# A nanobody against a PaaI family thioesterase

Target, a PaaI family thioesterase from Blastococcus sp. CT_GayMR20: MALVRAIRDEQAEPPSGIRTLGLDRTHRWLRSVEPGRVLLDWLVDDAYLNLEGAVICSWIAALGDQALFFAASTLCADGEGTRMAQFDVRLLENITGGSVAVEARVLRRVEDRLHCECSFTVDGDLKALMIATIDVVPA

Starting nanobody: QVQLVESGGGLVQPGRSLRLSCAASGYTVSDYANAWYRQAPGKQRELVASILASGPTWYADSVKGRFTISRDNGKNTVYLQMNSLKPEDTAVYYCNVLFTDYWGQGTQVTVSS

Folding the sequences together gives this model.
Amino acid sequence: MALVRAIRDEQAEPPSGIRTLGLDRTHRWLRSVEPGRVLLDWLVDDAYLNLEGAVICSWIAALGDQALFFAASTLCADGEGTRMAQFDVRLLENITGGSVAVEARVLRRVEDRLHCECSFTVDGDLKALMIATIDVVPA
Amino acid sequence: QVQLVESGGGLVQPGRSLRLSCAASGYTVSDYANAWYRQAPGKQRELVASILASGPTWYADSVKGRFTISRDNGKNTVYLQMNSLKPEDTAVYYCNVLFTDYWGQGTQVTVSS
Repeated sequence: MALVRAIRDEQAEPPSGIRTLGLDRTHRWLRSVEPGRVLLDWLVDDAYLNLEGAVICSWIAALGDQALFFAASTLCADGEGTRMAQFDVRLLENITGGSVAVEARVLRRVEDRLHCECSFTVDGDLKALMIATIDVVPA
Repeated sequence: QVQLVESGGGLVQPGRSLRLSCAASGYTVSDYANAWYRQAPGKQRELVASILASGPTWYADSVKGRFTISRDNGKNTVYLQMNSLKPEDTAVYYCNVLFTDYWGQGTQVTVSS
């Protein structure tokens, strides 16, 4: 919890994937942090578009993976880490530009497995969703 | 074991409303993304509406503003309210747990003058 809040407040270094995803192009890209929930803002850039001008599914998945890592980390104790076990992505509509709100939530924990959901919205319209399971592992 | 049972289909005139129900057992509807699909004769099955466990909903353009997906967690049931029905809404409607092979048997909706 404290580390993710420190990253939001620019008091700790974010994972290197933040630069790869271009999230650092937006001031306060990690908009909110709550137990089991984070909200990211991602500004679409032409570099992430296919030839038809739509964000490629793999970048959606990478955004979700990063957002879910933060959400899961807020629920980890000292000495615990996380590992993505499985995810599925559904592209409901193309994303062609604008700012994507990426909301990641841990829905429940069963033993050492977190069941998670991530939504991708533009101007309040749901464009994609991701479901995932994340293992809690020793760090 | 997961079971999904649709009900509420029927024959209605254009402009009328129907409410479809999907009674679920073997899982909790609020823990998963739930969806309604439809399949018209000779066409591919299409996603009509979805509701995420966290609450956000999505609708296909052809039904946006007319259809509403919802759930009643106390009854473990997912609904599709269909208003202003058109002949092109005629199809078998299926409920589904999104990203799974859990499907209901389907309920026929026929919109005919």

The site was mostly β-strand. Target residues D88, V89 and R90 led into a loop bearing L92 and E93, while other strands presented a charged group (E103, R105, R108, E117) and hydrophobic side chains (L107, L126, L129, I131). Numbering is sequential along each chain, without an antibody numbering scheme.

All structures here were computed, so every effect on binding is a prediction rather than a measurement. Each mutant was compared with the parent, the best design up to that point, and all changes were in the nanobody.

## CDR3 and CDR2 on the strands

L98Q+F99W, both in CDR3, was predicted to weaken binding greatly. In the parent, L98 rested on target L129, and F99 lay across target D88, V89, R90, L129 and I131. The mutant could not be placed reliably, so its contacts were unknown. A polar amide may have suited the leucine surface poorly, or the indole may have been too large, but the two effects could not be separated.

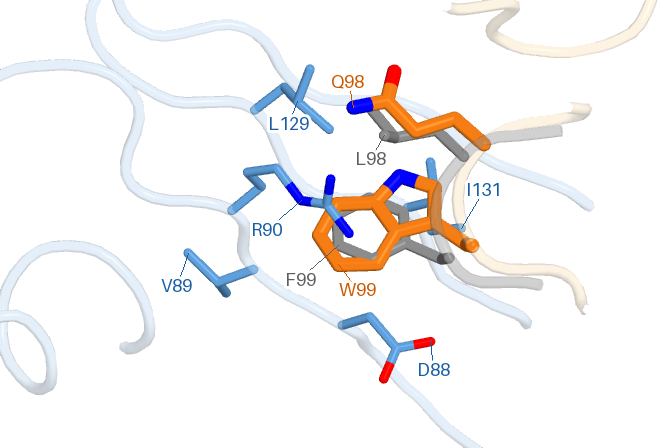
L98Q+F99W beside target D88, V89, R90, L129 and I131, with old side chains gray, new ones orange and target residues blue. Dashes in these pictures mark polar contacts in a single prediction; a bond that most other predictions lack is treated as absent in the text.

With L52Y+A53H in CDR2 plus F99K, computed binding went down steeply. The parent's L52 had packed against target E117 and L129, while A53 met target L107 and made a backbone hydrogen bond with E117. No dependable pose emerged. Two larger rings could have crowded CDR2, and lysine would have brought positive charge to a partly hydrophobic patch beside target R90.

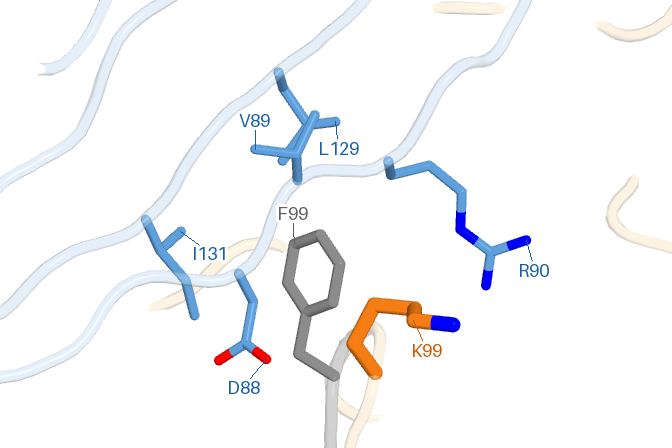
F99K laid onto the parent's pose, with target D88, V89, R90, L129 and I131.

## CDR2 around target E117

P56L left computed binding essentially unchanged. Proline had only grazed target S119 and L126, and leucine brushed those and T121 just as lightly, apparently burying little extra surface. In CDR1, D31 lost its packing against target R108. The starting design remained the parent.

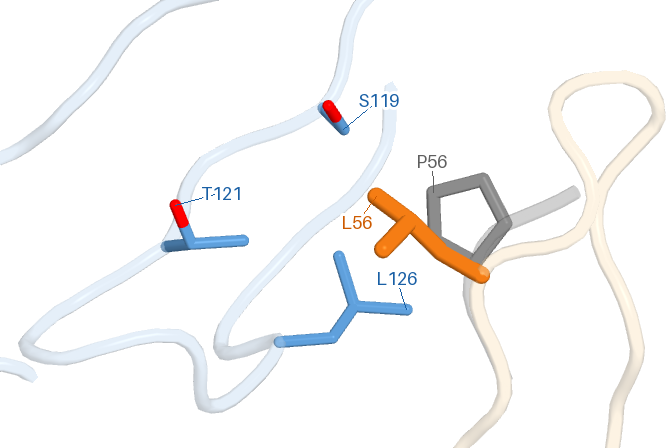
P56L near target S119, T121 and L126.

A53N made the modelled interaction much weaker. Alanine's methyl group had sat against target L107, next to the backbone hydrogen bond with E117, whereas the asparagine mutant had no trustworthy placement. As this change came alone, it suggested that the spot had little tolerance for a larger, polar group.

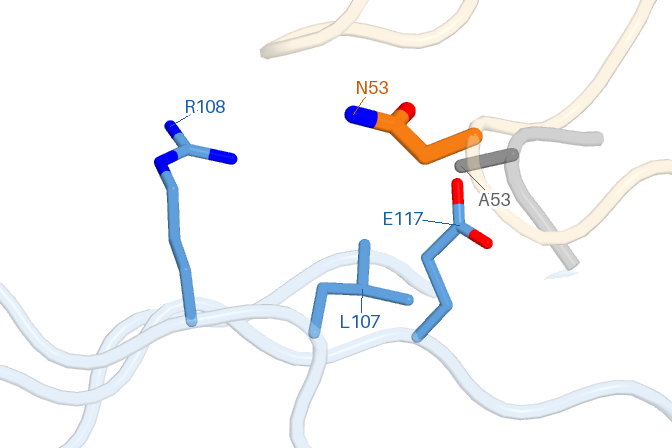
A53N with target L107, R108 and E117.

For A53Y+S54D+P56V, computed binding went down, though less drastically. The parent's S54 had hydrogen-bonded to target E117 through both backbone and side chain, and the mutant's pose was too uncertain to read. Aspartate might have repelled that glutamate, and tyrosine might have crowded target L107. Valine's part at the lightly engaged position 56 was unknown.

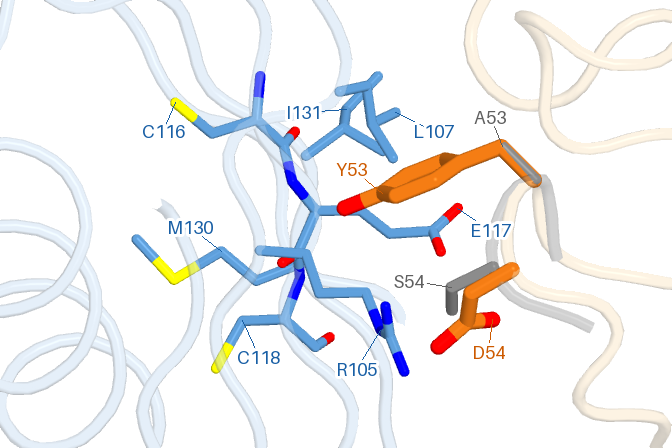
A53Y+S54D laid onto the parent's pose, among target R105, L107, C116, E117, C118, M130 and I131.

The modelled interaction got far weaker with S54A+P56T, and again the model settled on no clear arrangement. Alanine removed the hydroxyl that had bonded to target E117 and offered little packing in exchange. Threonine also removed proline's restraint on the loop near target S119 and L126, so either change could have mattered.

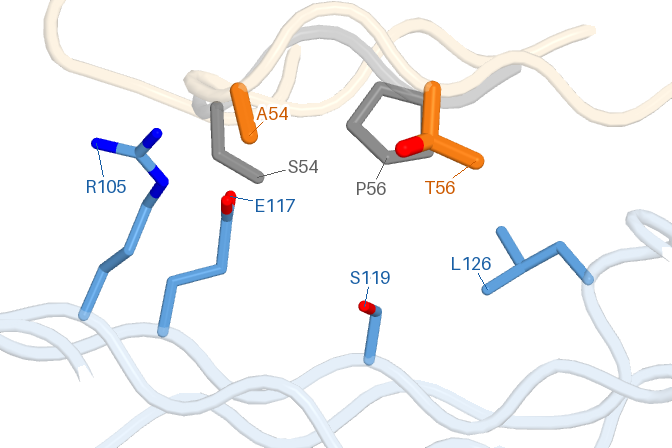
S54A+P56T near target R105, E117, S119 and L126.

## Target L129 and the CDR1 side

L52Q+F99Y was predicted to weaken binding sharply. Both original side chains had lain against target L129, and the mutant yielded no credible complex. Each replacement added a polar group, which would be costly to bury there without a hydrogen-bond partner. Neither was tested alone.

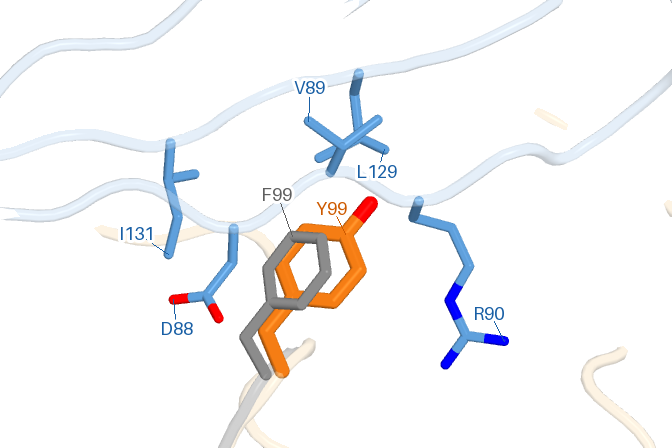
F99Y laid onto the parent's pose, with target D88, V89, R90, L129 and I131.

Computed binding also went far down with Y32L+L52R+Y59H. In the parent, Y32 of CDR1 had hydrogen-bonded to target R108, while Y59 of CDR2 made no persistent contact. Arginine at 52 might have paired with target E117, but it also put a long, charged side chain beside L129. Without a reliable pose, the cause stayed open.

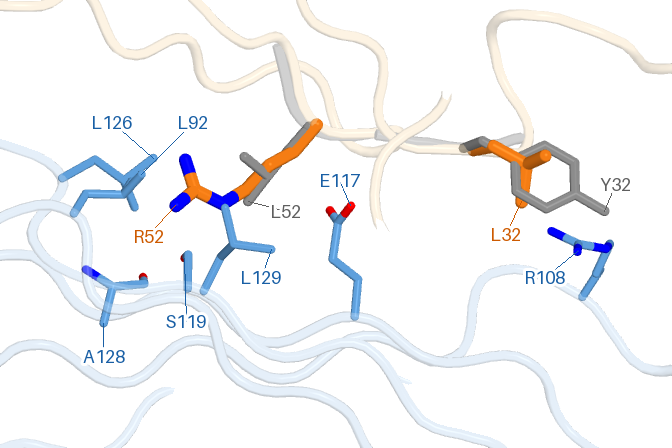
Y32L+L52R laid onto the parent's pose, with target L92, R108, E117, S119, L126, A128 and L129.

A33P+L52N left the modelled interaction much weaker, with its geometry unresolved. A33, in CDR1, had made only glancing contact with target E117. Proline may have distorted the backbone there, or asparagine may have replaced leucine poorly against target L129.

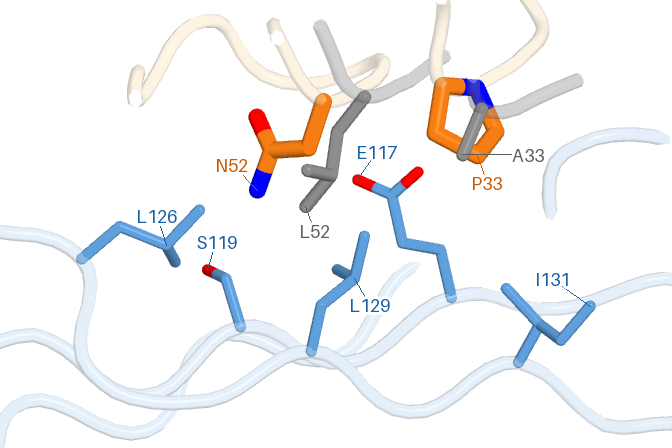
A33P+L52N beside target E117, S119, L126, L129 and I131.

Y32M+L52S+S54M was predicted to strengthen binding and became the parent. M54 gave up serine's side-chain hydrogen bond but kept the backbone one to target E117, and it stretched across target E103, R105, E117, C118 and S119. Flexible methionine can lie along the aliphatic stems of charged residues, which may explain the gain, although it was not isolated.

S52 still met target L129 but no longer packed on E117, and P56 settled against target L126. Meanwhile M32 only skimmed target R108, losing tyrosine's hydrogen bond, and D31 lost its packing there. Neither that bond nor the serine hydroxyl at 54 was therefore indispensable.

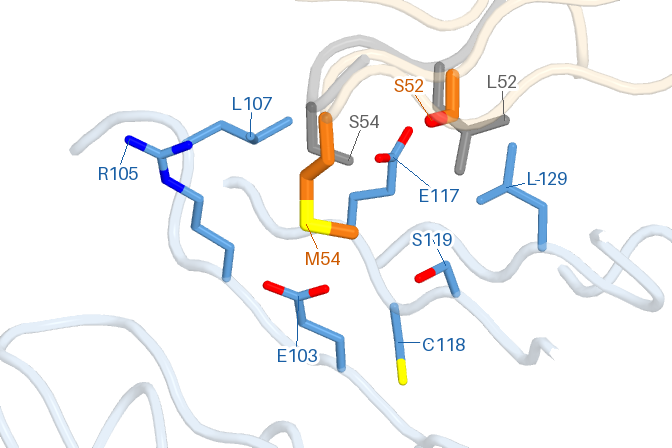
L52S+S54M with target E103, R105, L107, E117, C118, S119 and L129.

## The edge at target L126 and I131

When P56L was made in this parent, computed binding went up, and the change was kept. Leucine packed against target L126 as proline had, while S52 gained a hydrogen bond to target E117 and M54 lost touch with target S119. Since the same change had been neutral earlier, its value apparently depended on its neighbours, perhaps through a small adjustment of CDR2.

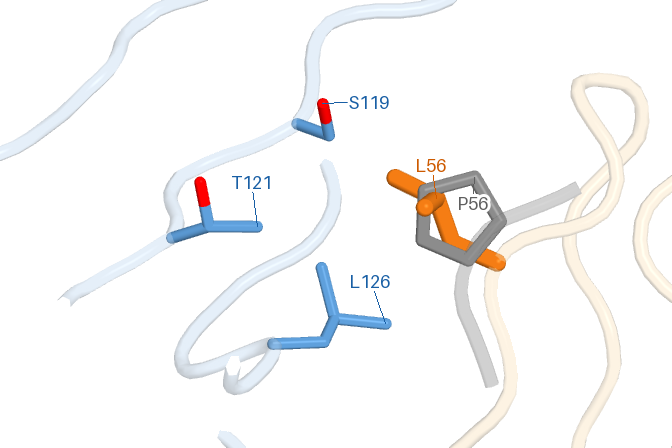
P56L beside target S119, T121 and L126.

The modelled interaction got stronger with S52L+L98V, and both changes were carried forward. The restored L52 traded serine's hydrogen bond for packing against target E117, L126 and L129. L98 had by then been only loosely near target R90 and L129, whereas V98 sat against I131. M54 also regained target S119. Closer hydrophobic packing was a plausible cause, but neither change could be credited alone.

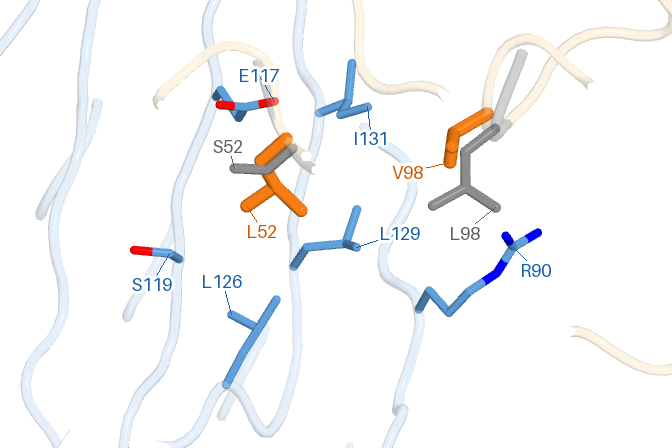
S52L+L98V with target R90, E117, S119, L126, L129 and I131.

## Side chains near target L107 and E117

A53D was predicted to weaken binding severely. Alanine had kept its contact with target L107 and its backbone bond with E117, but the mutant could not be positioned with any certainty. A carboxylate between a leucine and a glutamate would be unfavorable, although the earlier result with neutral asparagine suggested that size or polarity also mattered.

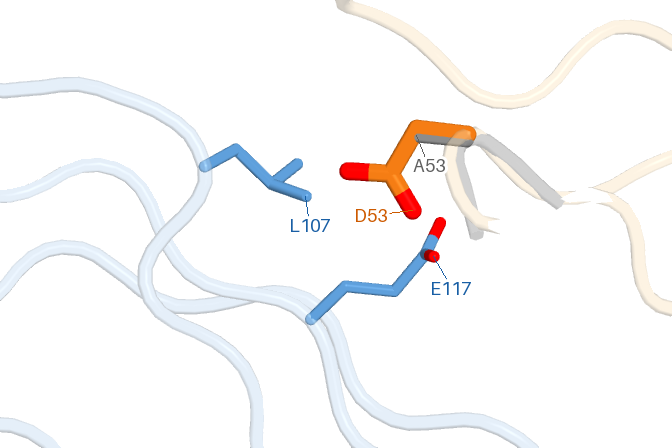
A53D laid onto the parent's pose, beside target L107 and E117.

With M54F, computed binding went down. Phenylalanine retained the backbone bond with target E117 and the packing on R105 and E117, but lost target E103, C118 and S119. The rigid ring seemed unable to follow the surface as methionine had.

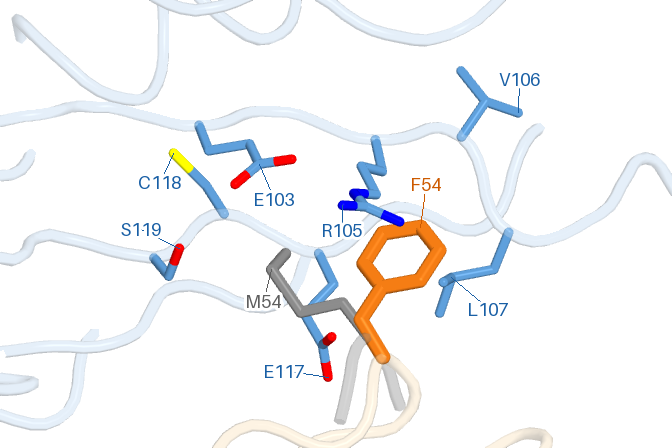
M54F with target E103, R105, V106, L107, E117, C118 and S119.

A33Y made the modelled interaction far weaker. Alanine had lain just within reach of target E117 and I131, while tyrosine packed directly against target L129 and I131. However, V98 lost I131, and M54 lost target E103 and C118. The ring probably won its contacts by displacing better ones.

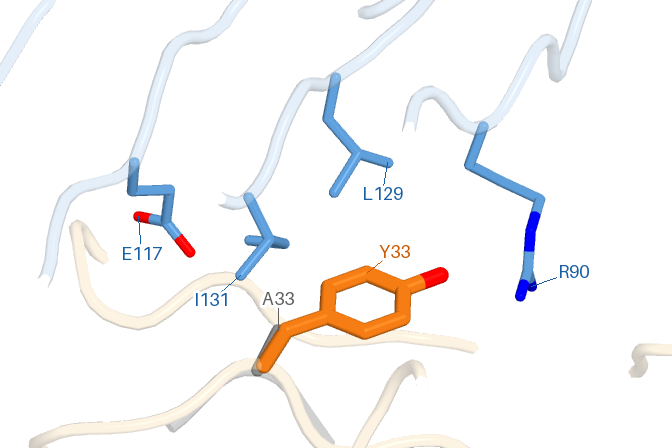
A33Y among target R90, E117, L129 and I131.

## The interface as a whole

The best design overall came from the S52L+L98V mutant and differed from the start by Y32M+S54M+P56L+L98V. Its predicted binding was far stronger than the starting design's, and its interface was modelled with confidence.

Its sequence: QVQLVESGGGLVQPGRSLRLSCAASGYTVSDMANAWYRQAPGKQRELVASILAMGLTWYADSVKGRFTISRDNGKNTVYLQMNSLKPEDTAVYYCNVVFTDYWGQGTQVTVSS

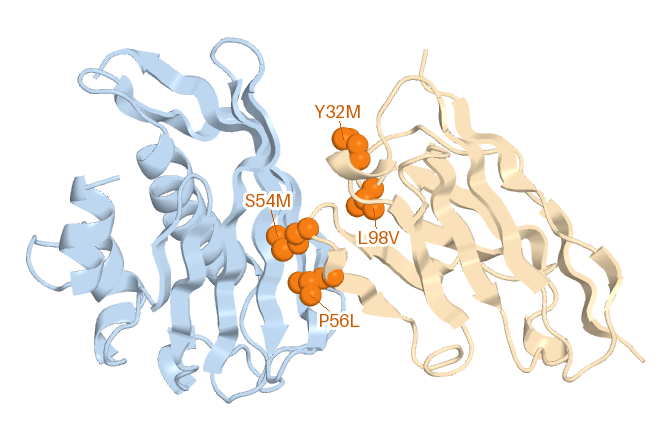
The whole final complex, with the target pale blue, the nanobody pale orange and side chains that differ from the start as orange spheres.

The predictions favored a CDR2 fitted closely around target E117, with backbone hydrogen bonds from positions 53 and 54. They favored small alanine at 53 against target L107, flexible methionine at 54 reaching toward target E103 and R105, and leucine at 52 over target L126 and L129, though serine was tolerated there. Leucine at 56 helped only in the remodelled loop. In CDR3, V98 covered target I131 and F99 spanned target D88 to R90, L129 and I131. Every mutant replacing F99 fared badly in the models, though always with other changes present.

Around this core, the nanobody's D31 met target R108, Y37 hydrogen-bonded to target R90, and W58 lay on target L92 and L126. Target E93 took a hydrogen bond from W58 and a salt bridge from K64, despite the nearby like charge of D61. None of these nanobody positions was varied.

The predictions argued against larger polar or acidic side chains at 53, aromatic bulk at 33 or 54, and, less certainly, polar groups bigger than serine against target L129.